# Nanobody replacements at a helix and strand surface of a bacterial dodecin

The site on this bacterial dodecin domain-containing protein posed a problem of mixed chemistry. A helix and a neighbouring strand presented small nonpolar side chains among aspartates and backbone polar groups, so a binder had to cover greasy surface without stranding a charge. All structures and binding outcomes here were computed, and none was measured.

Target sequence: MSDVAKVVTIIGSSPESFAKAADAAVQEASKTLRGITGADVVSMSAVVEGDRITTYRTTVNIAFGVERSG

Starting nanobody: QVQLVESGGGVVQAGGSLRLSCAASGSISTSVASAWYRQAPGNVRRLVAAIFSVGGRTNYEDSVRGRFTISRDNAENTVSLQMNSLKPEDTAIYYCNVLIFTIDDNRVEESWGQGTQVTVSS

Predicted starting complex, target first:
Amino acid sequence: MSDVAKVVTIIGSSPESFAKAADAAVQEASKTLRGITGADVVSMSAVVEGDRITTYRTTVNIAFGVERSG
Amino acid sequence: QVQLVESGGGVVQAGGSLRLSCAASGSISTSVASAWYRQAPGNVRRLVAAIFSVGGRTNYEDSVRGRFTISRDNAENTVSLQMNSLKPEDTAIYYCNVLIFTIDDNRVEESWGQGTQVTVSS
């Protein structure tokens, strides 16, 4: 069983929710990475303007495996 | 999809304490974040506290920092919010929320509880 993974940190954003922001980060990573094995939320922060939340931000550590082909 | 059920809400005097509990129908050990939100009448639902899978890190709304404590018990599949030194401003419906990463789909999805009322009288 392989225990080796690489991690990339991506900040996702969404006008709707922290969940959609996190999903956006994972979707962005999946465009260039294969073998995503985990996603860990590191932080959540919101951008507030005029007493309203305008942007939800979720920072995600995305783990992906190194796959080898013969 | 994980099903979430909140409990522990009620009416309490200012300065009092309540402990909210959120029971999950599936394992929350696979969740990447768990959180409590609240919604006061006429307002939008806002994040109160979150606990992240990495190192048990937590984040709190400024108005509750030092008074509220979020915790997660993977063995009992529960997320809890200990609320101390309650103020009338804390009156709201409190909602449990979890984020789950689905490895097969590469998606982050969320589940919500039904909400539990907390009323703090002066």

Numbering runs sequentially along each chain rather than by an antibody scheme. Each mutant was compared with the parent sequence, meaning the best design up to that point.

## 1. V108I

V108I was predicted to be harmless, and the parent sequence was retained. In CDR3, Val108 lay against Ala22 and Asp23 of the target helix, with its backbone hydrogen-bonded to Asp23. Isoleucine kept these contacts and reached Val26, without evident benefit.

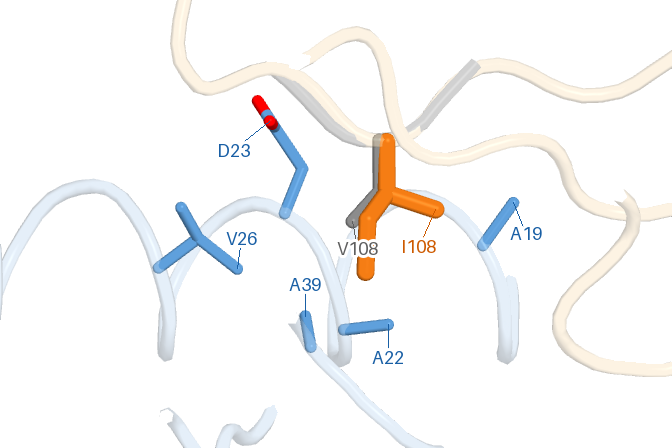
V108I near target Ala22, Asp23 and Val26, with the old side chain gray, the new one orange and target residues blue. Only one of the repeated predictions is pictured each time, with dashes for its possible hydrogen bonds; the description keeps to bonds found in a majority of the models.

## 2. S53R

Computed binding went up with S53R, which entered the parent sequence. Ser53 in CDR2 had hydrogen-bonded to Asp40 on the target strand. Arginine formed a salt bridge there and also bonded to the backbone of Ala39, so both its charge and its reach probably contributed.

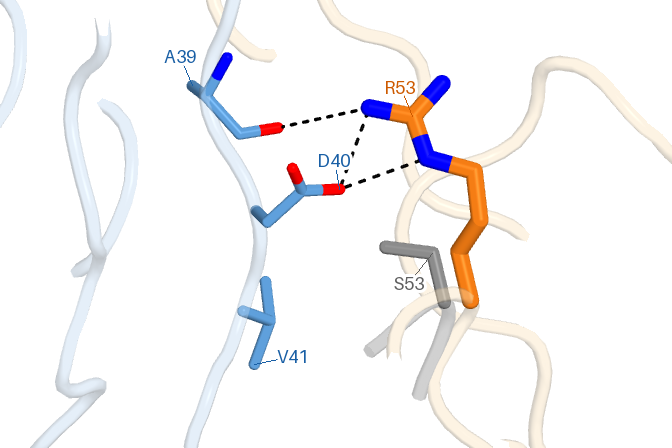
S53R beside target Ala39, Asp40 and Val41.

## 3. F52S

With F52S, the modelled interface deteriorated. The CDR2 phenylalanine had covered the target strand from Val41 to Met44, whereas serine touched only Val41. Binder Ala33 and Ala50 picked up Met44, apparently a poor substitute for the ring, and Arg53 lost its bond to the target backbone.

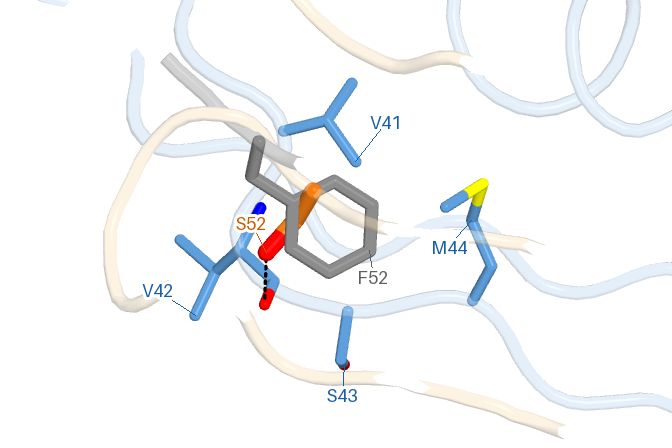
F52S along target Val41 to Met44.

## 4. F52A + V108L

F52A + V108L was predicted to be very harmful. Alanine, like serine, retained only target Val41, and the Arg53 backbone bond disappeared again. Leu108 kept its helix contacts and added target Val26. Removing the ring was the likelier cause, although leucine's share was not isolated.

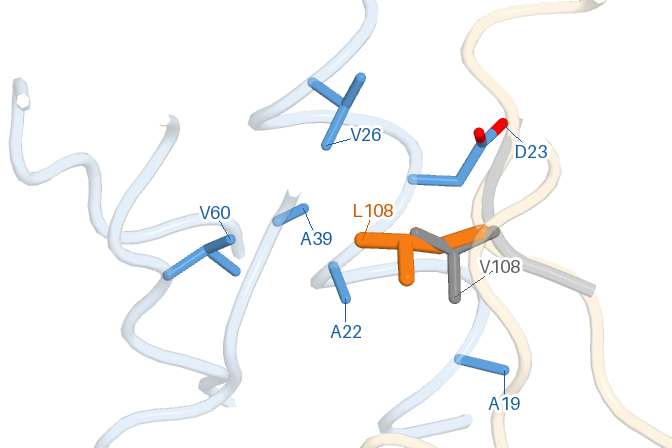
V108L near target Ala22, Asp23 and Val26.

## 5. F52I

Computed binding went down with F52I. Isoleucine spanned target Val41 to Ser43 but fell short of Met44. Binder Leu99 gained target Phe18, while Arg53 lost its backbone bond. Hydrophobicity alone seemed insufficient without the ring's length and flat face.

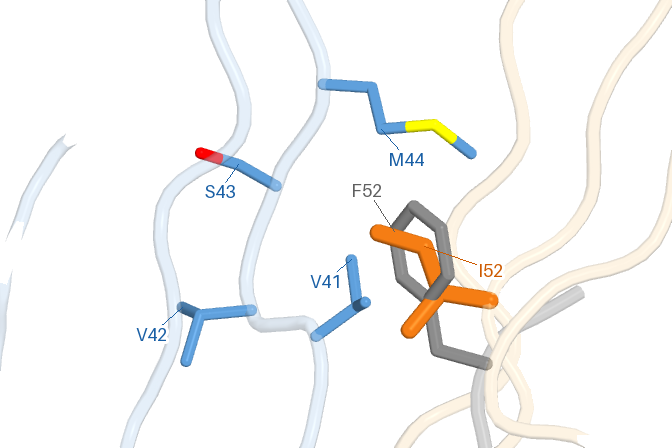
F52I beside target Val41 to Met44.

## 6. A33L + V54A

The modelled interface deteriorated under A33L + V54A. In CDR1, leucine extended position 33 from target Val41 to Met44. In CDR2, alanine gave up valine's contact with target Asp40, and Asn59 lost its hydrogen bond to the Met44 backbone. Either crowding or lost packing could have been responsible.

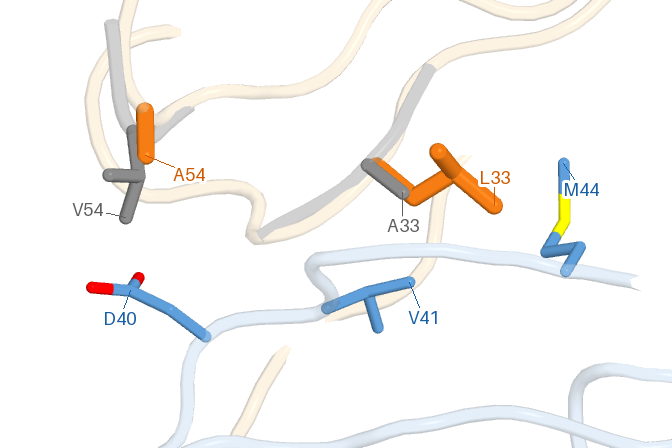
A33L and V54A with target Asp40, Val41 and Met44.

## 7. N106L + V108I

N106L + V108I was predicted to be helpful, and both replacements joined Arg53 in the parent sequence. Like asparagine, Leu106 in CDR3 touched target Ile36 and bonded through its backbone to Gln27. Ile108 again added target Val26. Since V108I alone had made no difference, the gain probably came from leucine or from the pairing. A nonpolar side chain should suit Ile36 better than an amide does.

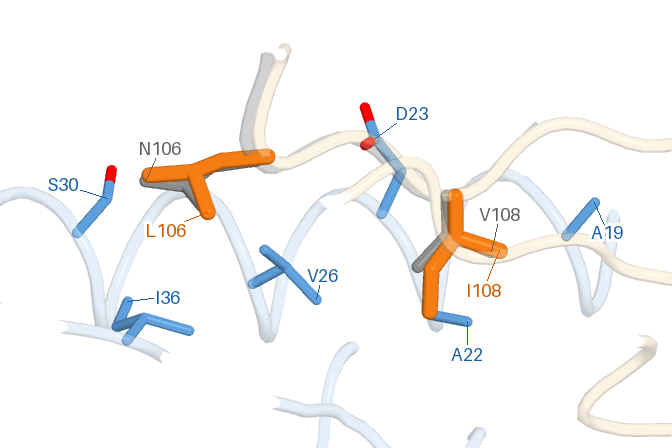
N106L and V108I near target Asp23, Val26 and Ile36.

## 8. F101Q + E110V

Computed binding went down sharply with F101Q + E110V. In the parent's CDR3, Phe101 rested on target Val26, Gly38 and Ala39, and Glu110 on Ala19. The mutant could not be placed reliably, so its contacts were unknown, and this result alone could not separate the replacements.

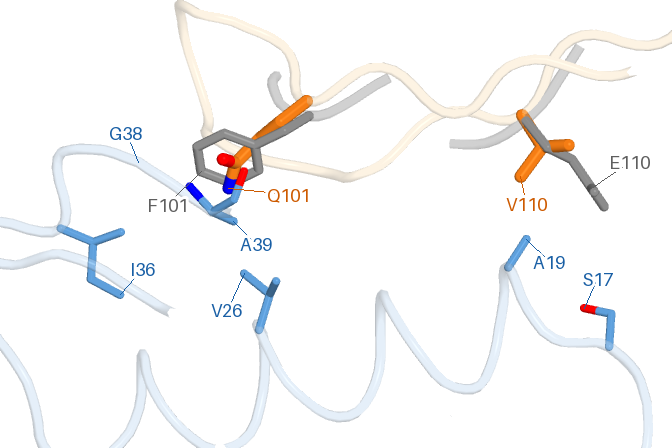
F101Q and E110V laid onto the earlier pose, near target Ala19, Val26, Gly38 and Ala39.

## 9. V54S

V54S left computed binding essentially unchanged and was not adopted. Serine lay against target Asp40 as valine had, suggesting that this CDR2 contact did not require a hydrophobic side chain.

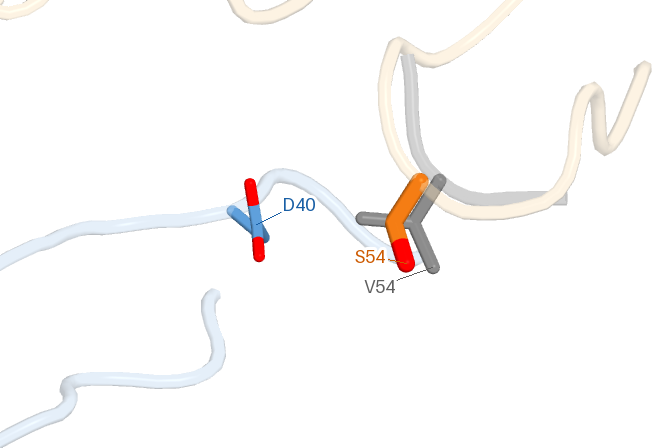
V54S next to target Asp40.

## 10. F52I + F101W

F52I + F101W was predicted to be harmful. Tryptophan kept the contacts of Phe101 and added target Ile36, and binder Leu99 gained target Phe18. However, Ile52 again missed Met44, and Arg53 lost its backbone bond. The earlier F52I result suggested that this replacement could explain the decline.

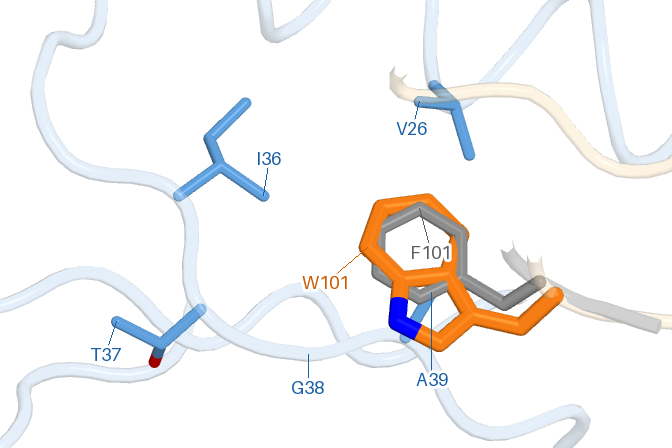
F101W among target Val26, Ile36, Gly38 and Ala39.

## 11. F52I

Made alone in the current parent sequence, F52I again caused the modelled interface to deteriorate. Contact with target Met44 was lost, as was the bond from Arg53 to Ala39. That bond vanished with every replacement of Phe52, hinting that the ring also positioned its neighbour.

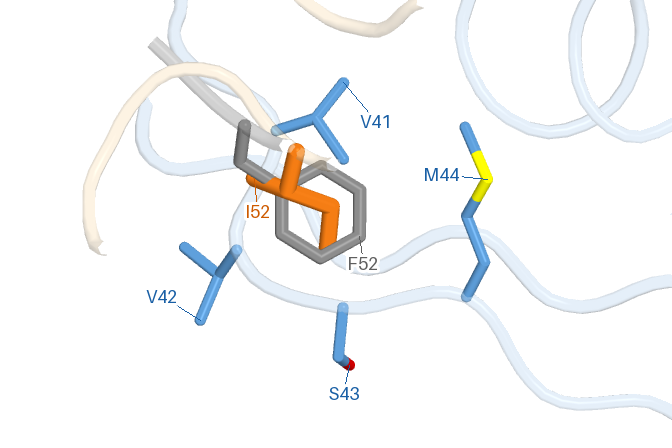
F52I against target Val41 to Met44.

## 12. L99I + L106R

Computed binding went down for L99I + L106R. In CDR3, Ile99 kept target Ala19 but lost Met44. Arg106 preserved the backbone bond to Gln27 but left Ile36. Binder Phe101 also lost target Val26, while Ile108 gained Ala19. Weaker nonpolar packing was a plausible cause, though neither replacement was tested alone.

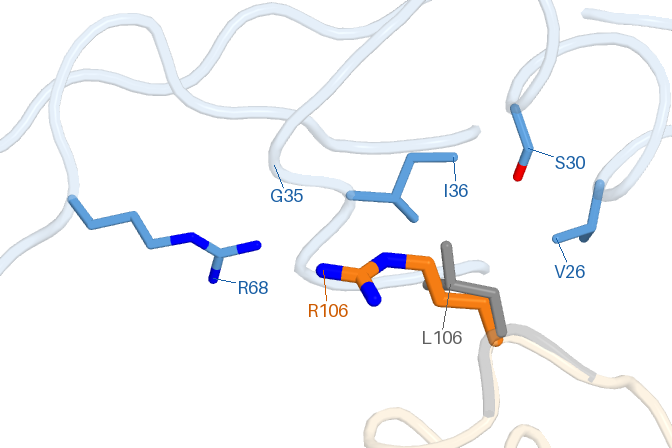
L106R near target Ser30, Ile36 and Arg68.

## 13. E110V

E110V by itself was predicted to be very harmful. No dependable binding pose emerged, so this replacement could have accounted for the F101Q + E110V result. The modest contact of Glu110 with target Ala19 did not explain so large an effect. One possibility was that its negative charge suited the positive, amino-terminal end of the target helix.

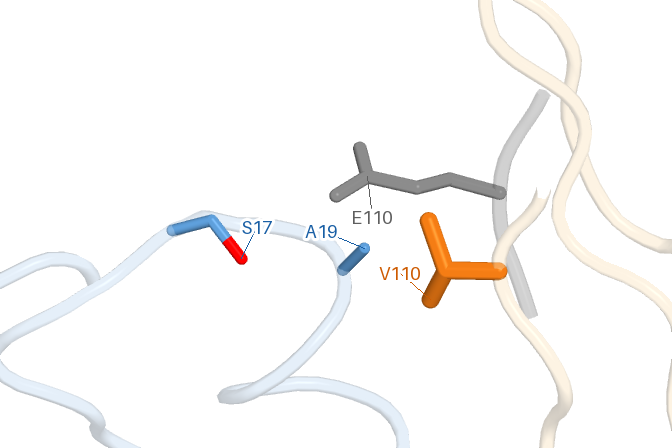
E110V near target Ser17 and Ala19.

## 14. A33V + F101W

A33V + F101W was predicted to be harmless, and the parent sequence stayed. Val33 added target Met44 to its Val41 contact, and Trp101 added Ile36 to those made by phenylalanine. There seemed to be room for the extra bulk, but it brought no net gain.

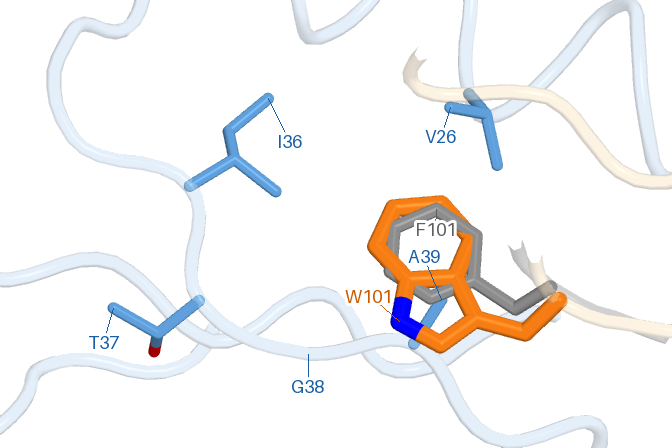
F101W beside target Val26, Ile36, Gly38 and Ala39.

## 15. N59D + E110Y

The modelled interface deteriorated severely with N59D + E110Y. The mutant's placement was too uncertain to assign contacts. Aspartate lacks the amide donor with which Asn59 may have bonded to the target Met44 backbone, and tyrosine removed the carboxylate near Ala19. Losing Glu110 might have sufficed, leaving the effect of N59D unresolved.

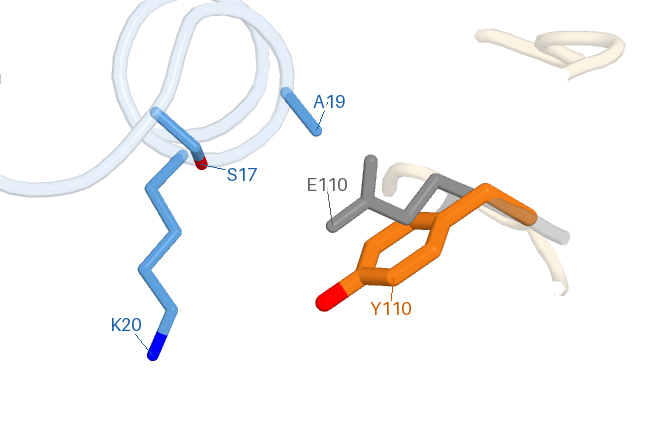
E110Y laid onto the earlier pose, near target Ser17, Ala19 and Lys20.

## 16. F101Y

F101Y was predicted to be harmful. Tyrosine stayed on target Gly38 and Ala39 but lost Val26. Because the larger tryptophan had kept Val26, the trouble was probably the hydroxyl in a nonpolar patch rather than size.

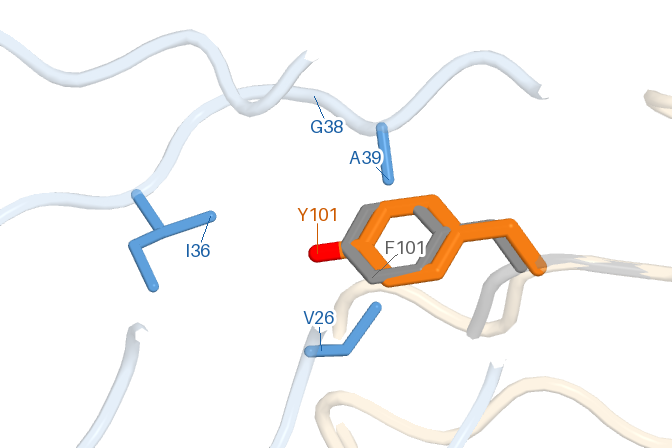
F101Y near target Val26, Gly38 and Ala39.

## 17. G55N

Computed binding held level with G55N, which was not kept. Neither glycine nor asparagine at this CDR2 position touched the target consistently. A new hydrogen bond from framework Arg46 to the backbone of target Asp51 brought no apparent advantage.

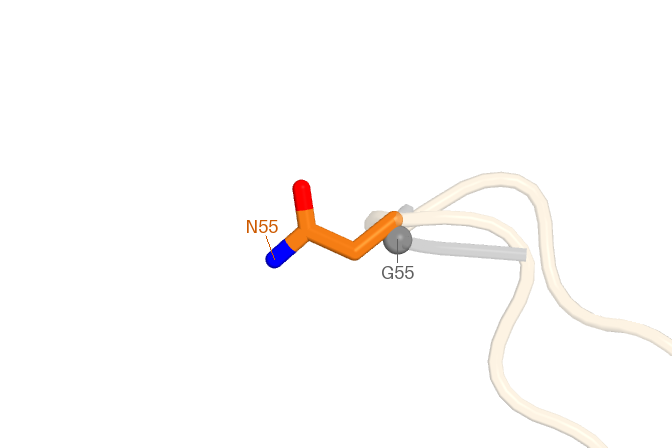
G55N, with no target residue close enough to be drawn.

## 18. V54S + G55N

The modelled interface was about the same with V54S + G55N, so the parent sequence stood. Ser54 remained against target Asp40, and Asn55 only grazed Val42. This part of CDR2 appeared to accept polar side chains together as well as singly.

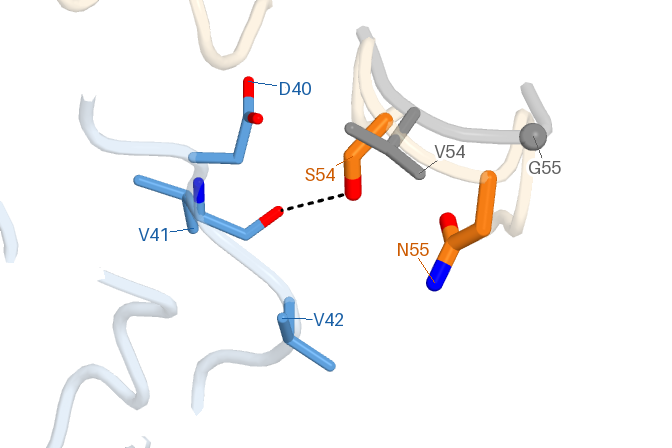
V54S and G55N near target Asp40, Val41 and Val42.

## 19. R53T + F101W

Computed binding went down steeply with R53T + F101W. The nanobody shifted on the target, Thr53 retained neither the Asp40 salt bridge nor the Ala39 bond, and Trp101 touched only Val26. Tryptophan had been tolerated alongside A33V, which pointed to the loss of arginine as the likelier cause.

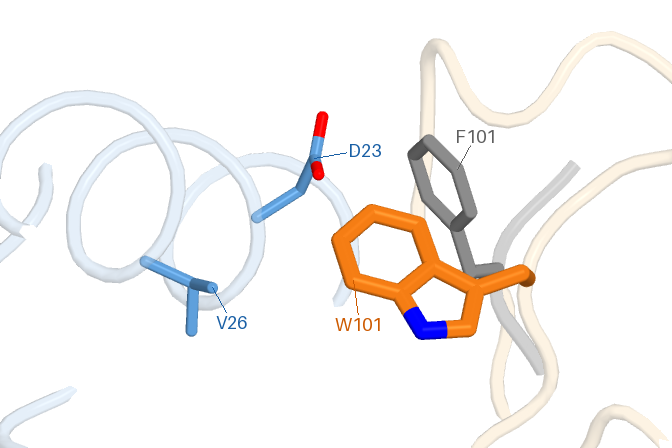
F101W near target Asp23 and Val26, with the old binder laid onto the new pose.

## The best design and what the target favored

The best design carried S53R + N106L + V108I. It was predicted to bind better than the starting nanobody, with a confidently modelled interface.

Final nanobody: QVQLVESGGGVVQAGGSLRLSCAASGSISTSVASAWYRQAPGNVRRLVAAIFRVGGRTNYEDSVRGRFTISRDNAENTVSLQMNSLKPEDTAIYYCNVLIFTIDDLRIEESWGQGTQVTVSS

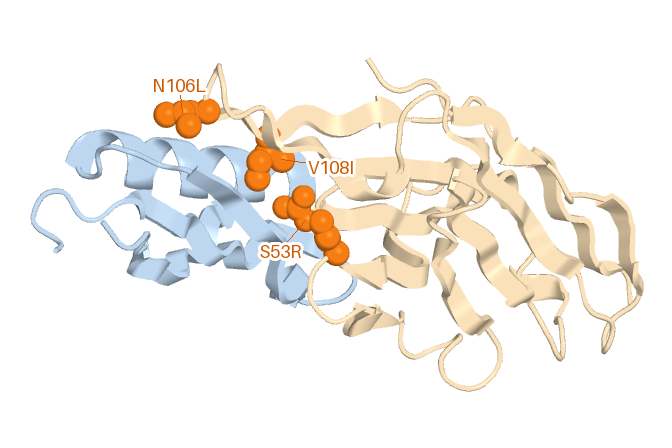
The whole final complex, with the target pale blue, the binder pale orange and the side chains changed from the start as orange spheres.

On the target strand, the predictions favored a broad ring at binder position 52, covering Val41 to Met44, and arginine at 53, engaging Asp40 and the Ala39 backbone. Toward the helix, they favored phenylalanine at 101 over Val26, Gly38 and Ala39, leucine at 106 against Ile36, and glutamate at 110 near Ala19. Position 108 accepted valine or isoleucine, and positions 54 and 55 tolerated small polar residues. The Arg107 salt bridge to target Asp23 persisted but was never tested.

The predictions argued against smaller side chains at 52, tyrosine at 101 and replacing Glu110. Evidence against threonine at 53 and arginine at 106 came only from paired replacements. Extra bulk that merely reached more of the target gave no computed benefit.